Student: Which surface does this 76-residue minibinder cover? Its target is the bacterial HTH-type transcriptional regulator NsrR.

Target sequence: MRLTLYTDYSLRTLIYLGAKEDGQLSTIQEISEAYNISKNHLMKVTHQLGLLGYIETIRGRGGGIRLAIDPKSITIGEIVRHTEEDFHLVECFDKENNLCKIAPECQLKGVLYEALQAYLTVLDRYTLDDFLHSKEKLMALLLGK

Starting binder: DEEREELFRKIRRLLKRIEKLIESDGSSEDYREIFKRLKKQFEDLEEYPVSDKDFEFLLKALTRFKKVIEKERRRR

Folding the sequences together gives this model.
């Protein structure tokens, strides 16, 4: 299983914003420089994170973005669920496009669902806040690059 | 099961409410994209739930999304 680039950048953006001091705004330029990620990708990422209610945008000069949620109130598993398009590990998970000829009798599908359940269960144990305990160290690493 | 059926009813009602908000606003293809993704997630979970928390998290996501749409409408 491989997370999409969108989910990867979403998680990185949320961690960066969570590591900032309360009320501080960040620009897309700052995050782009911290992670060496293109501004174009981050514009798309931050727009969708805003639509999902995870961040808020303050428009105008001196504006920027910040977390709109309490990092203790959201799990990594929640974020991954809503930034990934789907979790179709194999063709037969895609009900609309399943061309697998053995699908009606396939016990492997059940085993793969169990594996997916285990994957998400692990991610549901961790909040965004669990990765923010060393804010000074995180910011030193991000800004020292 | 009674708790699960109530949760499904809440999610269906919220999806319907959000759909009306997006249609009446007429403004953002991005709202429609997020709506379709969350609706697809609900449809997949109705058939094959993966975790006990899936519906709870979906309800939270829909609630946040609805609030974002409503806030943007007031600003316009």
């Amino acid at each position: 299983m491989r997370l999409t680039l969108y989910t990867d950048y979403s998680l990185r953006t949320l961690i960066y914003l969570g590591a900032k001091e309360d009320g501080q705004l960040s620009t897309i330029q700052e995050i782009s420089e911290a992670y060496n990620i293109s501004k174009n990708h981050l514009m798309k990422v931050t727009h969708q994170l805003g639509l999902l209610g995870y961040i808020e945008t303050i428009r105008g000069r001196g504006g920027g973005i910040r977390l709109a949620i309490d990092p203790k109130s959201i799990t990594i598993g929640e974020i991954v669920r809503h930034t990934e398009e789907d979790f179709h590990l194999v063709e037969c998970f895609d009900k609309e496009n399943n061309l697998c000829k053995i699908a009606p009798e396939c016990q492997l599908k059940g085993v793969l669902y169990e594996a997916l359940q285990a994957y998400l269960t692990v991610l549901d144990r961790y909040t965004l806040d669990d990765f923010l305990h060393s804010k000074e160290k995180l910011m030193a690493l991000l800004l020292g690059k | 099961d009674e708790e699960r059926e109530e949760l499904f009813r809440k999610i269906r009602r919220l999806l319907k409410r959000i759909e009306k908000l997006i249609e009446s606003d007429g403004s953002s293809e991005d709202y429609r994209e997020i709506f379709k993704r969350l609706k697809k997630q609900f449809e997949d979970l109705e058939e094959y739930p993966v975790s006990d928390k899936d519906f709870e998290f979906l309800l939270k996501a829909l609630t946040r999304f609805k609030k974002v749409i409503e806030k943007e409408r007031r600003r316009r």

Tutor: A mostly helical surface, with target L51, L52 and H82 beside the charged E78 and R81. The binder's second and third helices lie across it, and their connecting loop reaches target K109 and Y113. Every structure and outcome here is a prediction, and nothing is measured.

Student: True or false: L58V with A61L would cost the binder some binding.

Tutor: True, predicted binding falls sharply. Binder L61 adds target L52 to alanine's contact with H82, but V58 loses a faint touch on H82 and binder L38 comes off it too. Leucine may crowd this spot, though either mutation could be responsible.

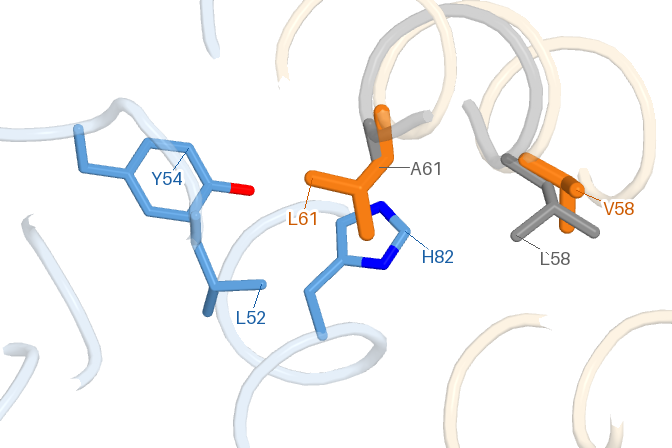
A61L and L58V near target L52, Y54 and H82, with old side chains gray, new ones orange and target residues blue. Here and below, any dashes link polar atoms that lie close in one sampled model; the text counts only contacts that most of the models share.

Student: Is K36R with F57Y likely to hurt the interaction?

Tutor: No, it should help, and this becomes the best design so far. Binder R36 forms a salt bridge with target E85, where lysine had no steady partner. Y57 keeps phenylalanine's packing on target E78, R81 and D124 and adds a hydrogen bond to T75. Either new polar contact could explain the gain.

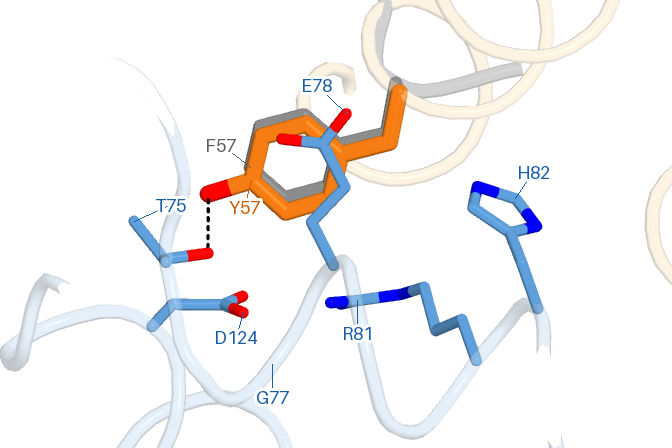
F57Y among target T75, E78, R81 and D124.

Student: Predict the consequence of adding E5R and E72L.

Tutor: Probably no change in engagement, so neither is kept. Binder position 5, on the first helix, has no steady target contact either way. L72 gives up a salt bridge with target R59 and only grazes L51, suggesting that bridge is dispensable.

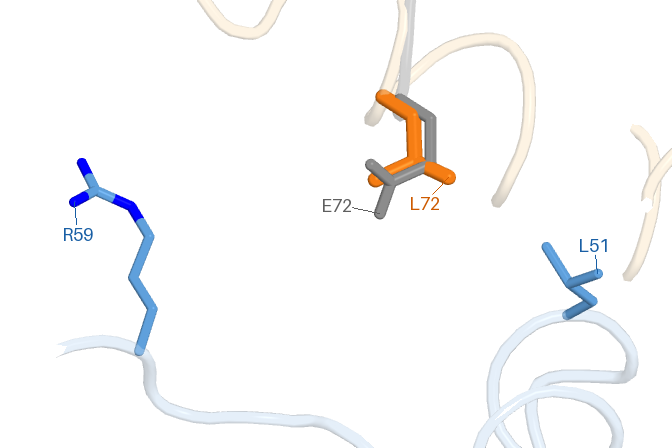
E72L near target L51 and R59.

Student: Would you expect K40R with Y48E to help?

Tutor: No, predicted engagement is about the same, and both are dropped. In the binder's loop, E48 trades tyrosine's hydrogen bond and packing on target K109 for salt bridges with K95 and K109, still touching Y113. Binder R40 gains a bridge to target E85 as R36 loses its own, so the exchanges may cancel.

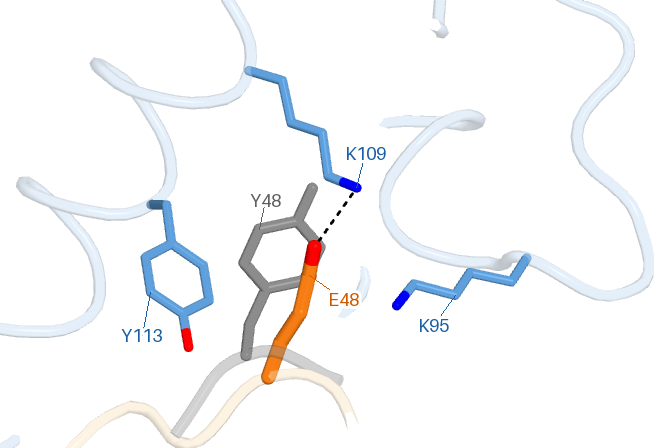
Y48E beside target K95, K109 and Y113.

Student: True or false: K53E with R64E would cost some binding.

Tutor: True, the predicted loss is large, and the variant has no reliable placement on the target. Binder K53 lay against target D124, while R64 packed on G53 and Y54 and bridged to E78. Both mutations put acid near acid, making repulsion a plausible cause.

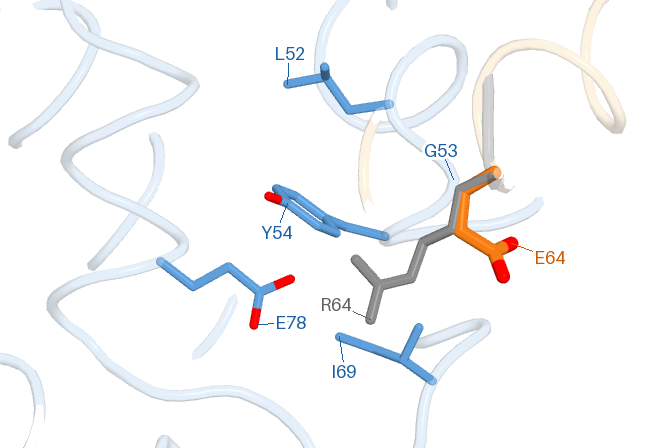
R64E, with the variant laid onto the earlier pose, near target G53, Y54 and E78.

Student: Are I34V, L38F and D44R together likely to hurt?

Tutor: No, they should help, and all three join the best design so far. On the second helix, V34 keeps target L51 but releases Q48 and L52, while the larger F38 reaches L52 as well as H82. The ring may fill room that valine leaves. Binder R44 swaps aspartate's hydrogen bond to target H88 for one to the E85 backbone, although binder R36 and R37 lose their bridges to E85.

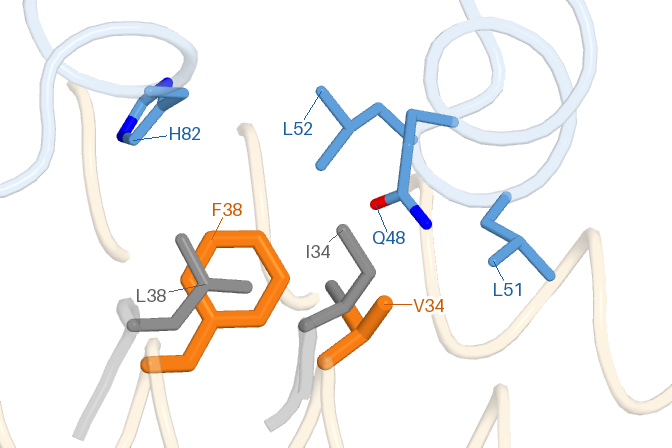
I34V and L38F against target Q48, L51, L52 and H82.

Student: Predict the consequence of F65W with R75K.

Tutor: Probably much weaker engagement. Binder W65 hydrogen-bonds to the backbone of target L51, which phenylalanine only brushed, but binder R64 loses its packing on L52. K75 drops arginine's contact with the like-charged target R59. Tryptophan may be too bulky, though the contacts leave so large a loss unexplained.

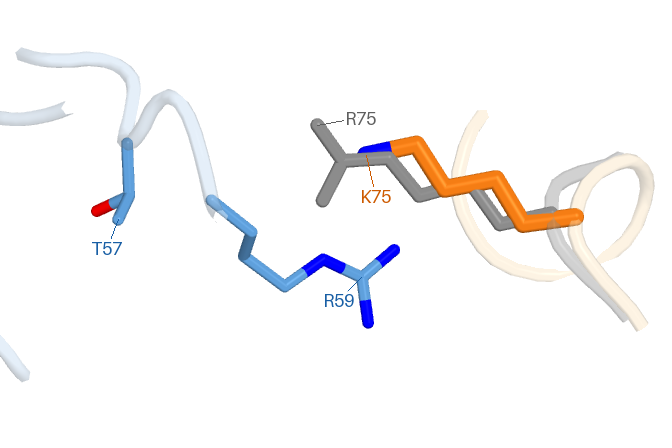
R75K near target T57 and R59.

Student: Would you expect Y57F with V68I to help?

Tutor: No, predicted engagement is far weaker. Binder F57 still packs on target E78, R81 and D124 but loses G77 and the hydrogen bond to T75. I68 touches target L51 just as valine did. That points toward the tyrosine hydroxyl, although isoleucine's extra bulk could also matter.

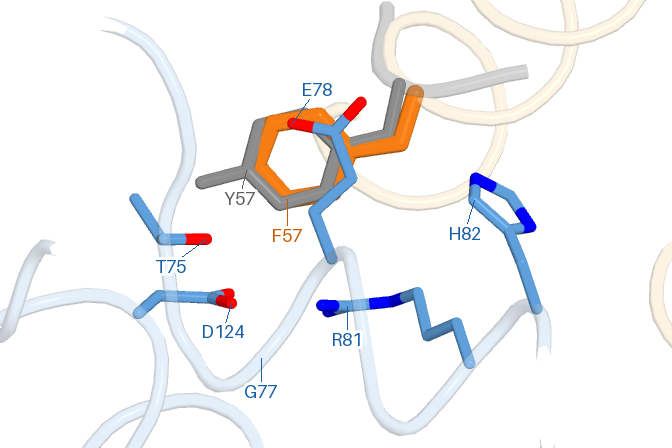
Y57F among target T75, G77, E78, R81 and D124.

Student: True or false: Q41L with R44M would cost some binding.

Tutor: True, predicted binding drops steeply and the binder sits differently. Its Q41 skimmed target R81 and H82, and its R44 bonded to the E85 backbone. Now L41 meets target V80, and M44 meets D8 and L11. Two greasy side chains may favor another placement over this polar stretch.

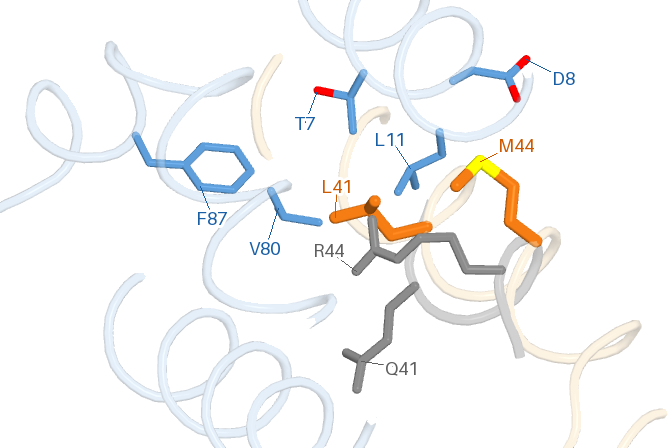
Q41L and R44M near target D8, L11 and V80, with the old binder laid onto the new pose.

Student: Are S51P, K60G and V68N likely to hurt?

Tutor: Yes, they likely weaken binding. Binder P51 loses serine's hydrogen bond to target R81, and G60 loses lysine's bridge to E78 and bond to the S73 backbone. N68 replaces packing on target L51 with backbone hydrogen bonds to G50 and L51, which apparently cannot offset the losses.

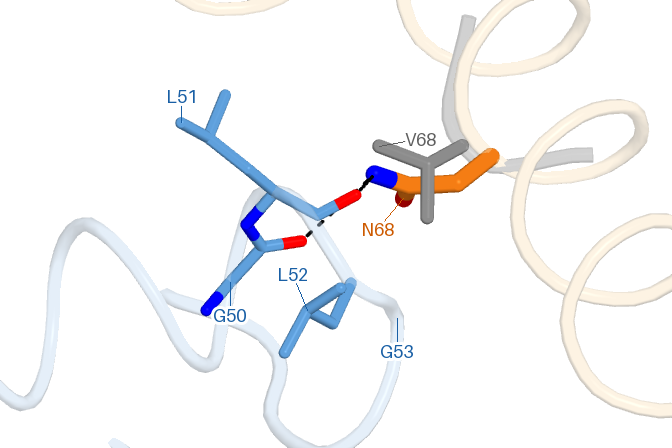
V68N beside target G50, L51 and G53.

Student: Predict the consequence of D30I, R44K and V50A.

Tutor: Probably much weaker engagement. Binder I30 packs on target H47, Q48 and L51 but cannot hydrogen-bond to H47 as aspartate did. K44 on the binder loses the bond to the target's E85 backbone, and A50 gives up nearly all of valine's packing on Y113, L116, Q117 and L120. The cost may be spread across all three sites.

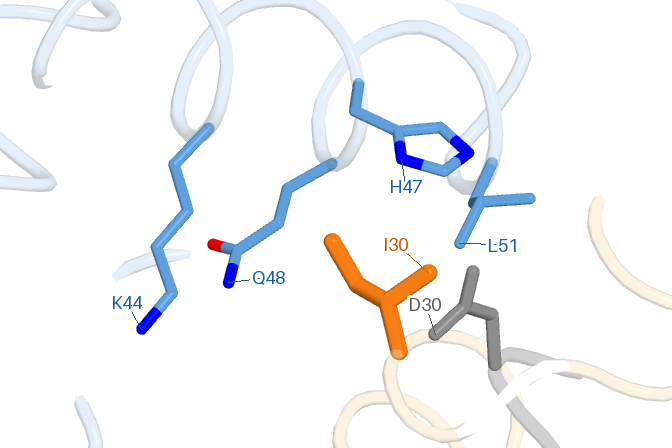
D30I near target K44, H47, Q48 and L51.

Student: Would you expect R37Y with R44Q to help?

Tutor: No, predicted engagement seems unaffected, so neither is kept. Binder Y37 exchanges a hydrogen bond to target Q48 for packing on H82 and bonds to the R81 and E84 backbones. Q44 loses the bond to the target's E85 backbone. Either tyrosine compensates or that bond matters little.

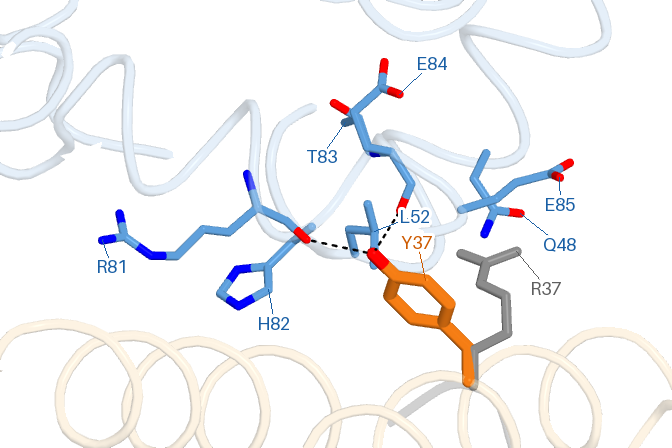
R37Y near target Q48, R81, H82 and E84.

Student: True or false: Q41R, D54E and E72L would cost some binding.

Tutor: True, the predicted cost is large. Binder R41 gains a hydrogen bond to target H82 but brings positive charge close to R81, and binder F38 comes off H82. E54 keeps aspartate's bridge to target R81, while L72 loses only a faint touch on R59. Repulsion at binder position 41 is a reasonable suspect, though untested alone.

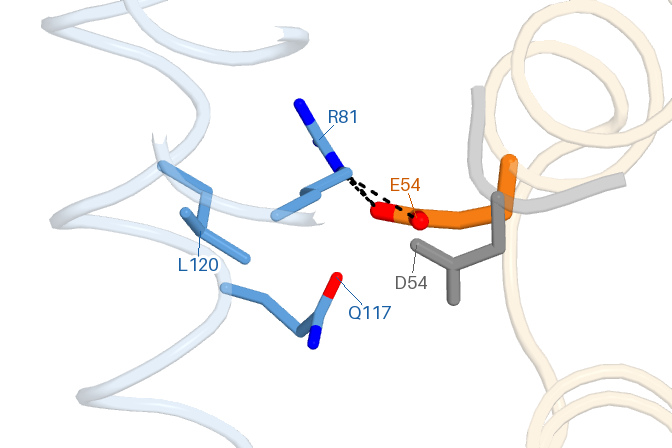
D54E near target R81, Q117 and L120.

Student: Is A61G with R75E likely to hurt?

Tutor: No, it should help, and both enter the best design so far. Binder G61 only brushes target H82, where alanine packed. E75 has no steady contact, but removes a positive charge near target R59. Meanwhile binder D30 gains a bridge to target K44 and a hydrogen bond to Q48. Less repulsion or a small shift in seating could explain the improvement.

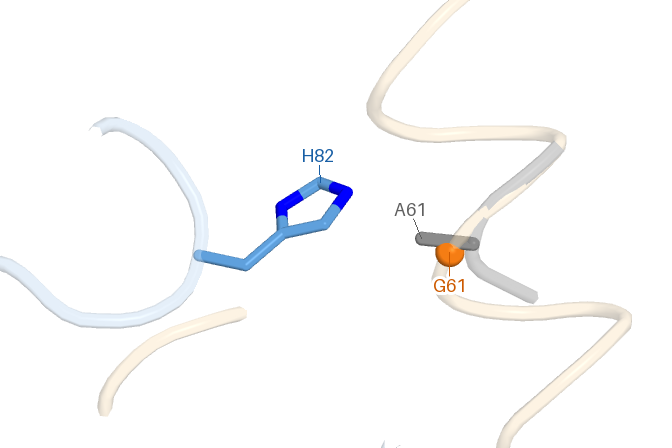
A61G beside target H82.

Student: Predict the consequence of K40R with Q41L.

Tutor: Probably weaker engagement. Binder R40 turns lysine's faint contact with target E85 into a bridge, but L41 packs on F87 instead of glutamine's partner, R81. Binder D30 also loses target K44 and Q48. K40R appeared in an earlier neutral pair, so leucine is the likelier cause.

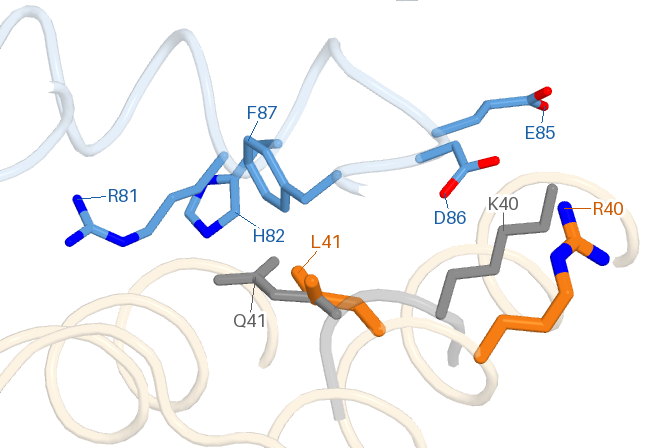
K40R and Q41L near target R81, E85 and F87.

Student: Would you expect E33H with R44F to help?

Tutor: No, it should hinder engagement. Binder H33 bonds to target E85, giving up glutamate's bridge to K44 and hydrogen bond to Q48, and binder D30 loses those partners too. F44 leaves the target's E85 backbone and F87 for H88 and L116. The new packing seems a poor trade for the polar contacts.

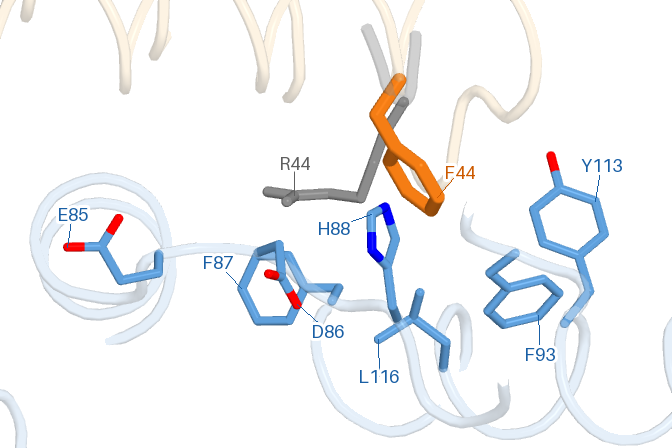
R44F near target E85, F87, H88 and L116.

Student: True or false: E33H with F38H would cost some binding.

Tutor: True, predicted binding falls. Binder H33 has no steady partner, and D30 again loses target K44 and Q48. Binder H38 only grazes target L52 and H82, perhaps because its smaller, more polar ring fits less well than phenylalanine's.

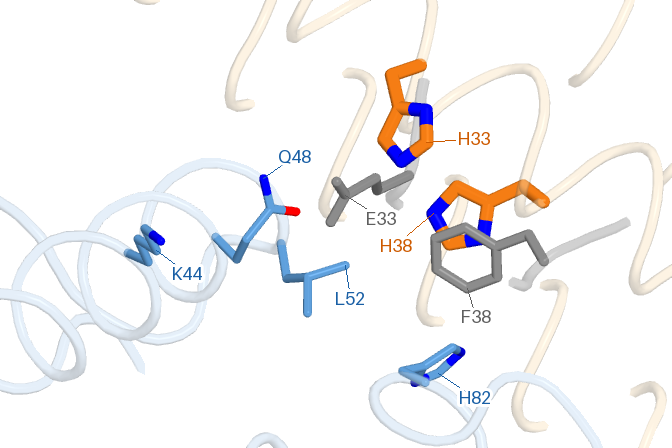
E33H and F38H near target K44, Q48, L52 and H82.

Student: Are V34A, K40W and P49V likely to hurt?

Tutor: Yes, they likely weaken the interaction. Valine at binder position 34 packs on target Q48, L51 and L52 in the best design so far, and alanine hardly reaches them. W40 adds packing on target E85 and D86, while V49, like proline, makes only glancing contact. Binder D30 again loses target K44 and Q48. Alanine may leave the patch underfilled.

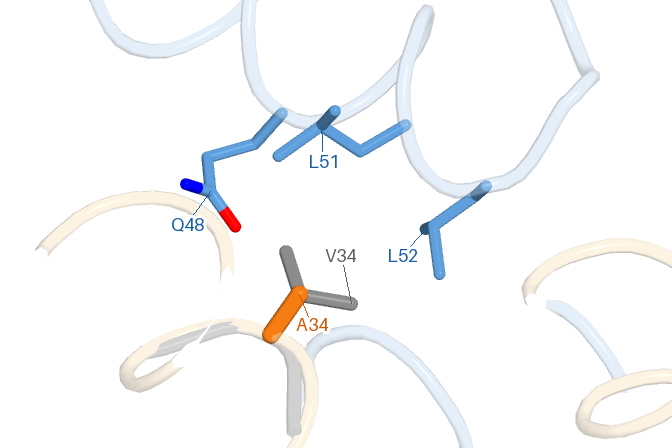
V34A beside target Q48, L51 and L52.

Student: Which design is best overall?

Tutor: The one carrying I34V, K36R, L38F, D44R, F57Y, A61G and R75E. It is predicted to bind far better than the start, with a confidently modelled interface.

Final binder: DEEREELFRKIRRLLKRIEKLIESDGSSEDYREVFRRFKKQFERLEEYPVSDKDFEYLLKGLTRFKKVIEKERRER

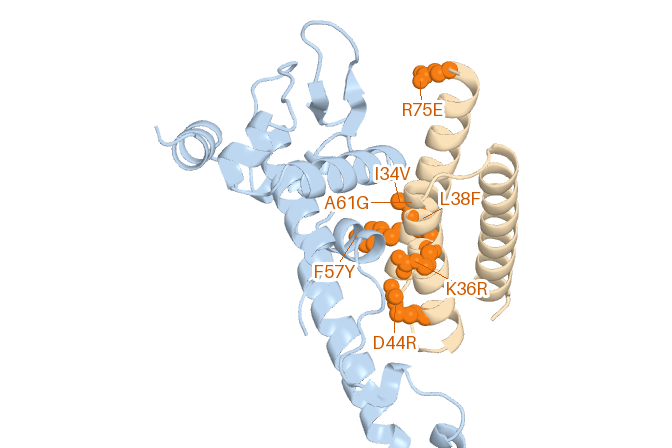
The whole final complex, with the target pale blue, the binder pale orange and side chains that differ from the start as orange spheres.

Student: What does this target want from a binder?

Tutor: The predictions favor a snug nonpolar center, with binder Y31, V34, F38, F65 and V68 over target L51, L52 and H82, and little bulk at position 61. They favor tyrosine at 57, packing along target E78 and R81 while bonding to T75.

Around that center they favor matched charges: binder D30 and E33 toward target K44 and Q48, D54 toward R81, K60 and R64 toward E78, and R36 and R37 toward E85. Binder position 41 seems best polar and uncharged, and 44 takes arginine or perhaps glutamine.

They disfavor acids facing target E78 or D124, positive charge beside R81 or R59, greasy residues at binder 41 and 44, and more bulk at 61 or 65. Because the mutations came in groups, each preference for a single position remains an inference.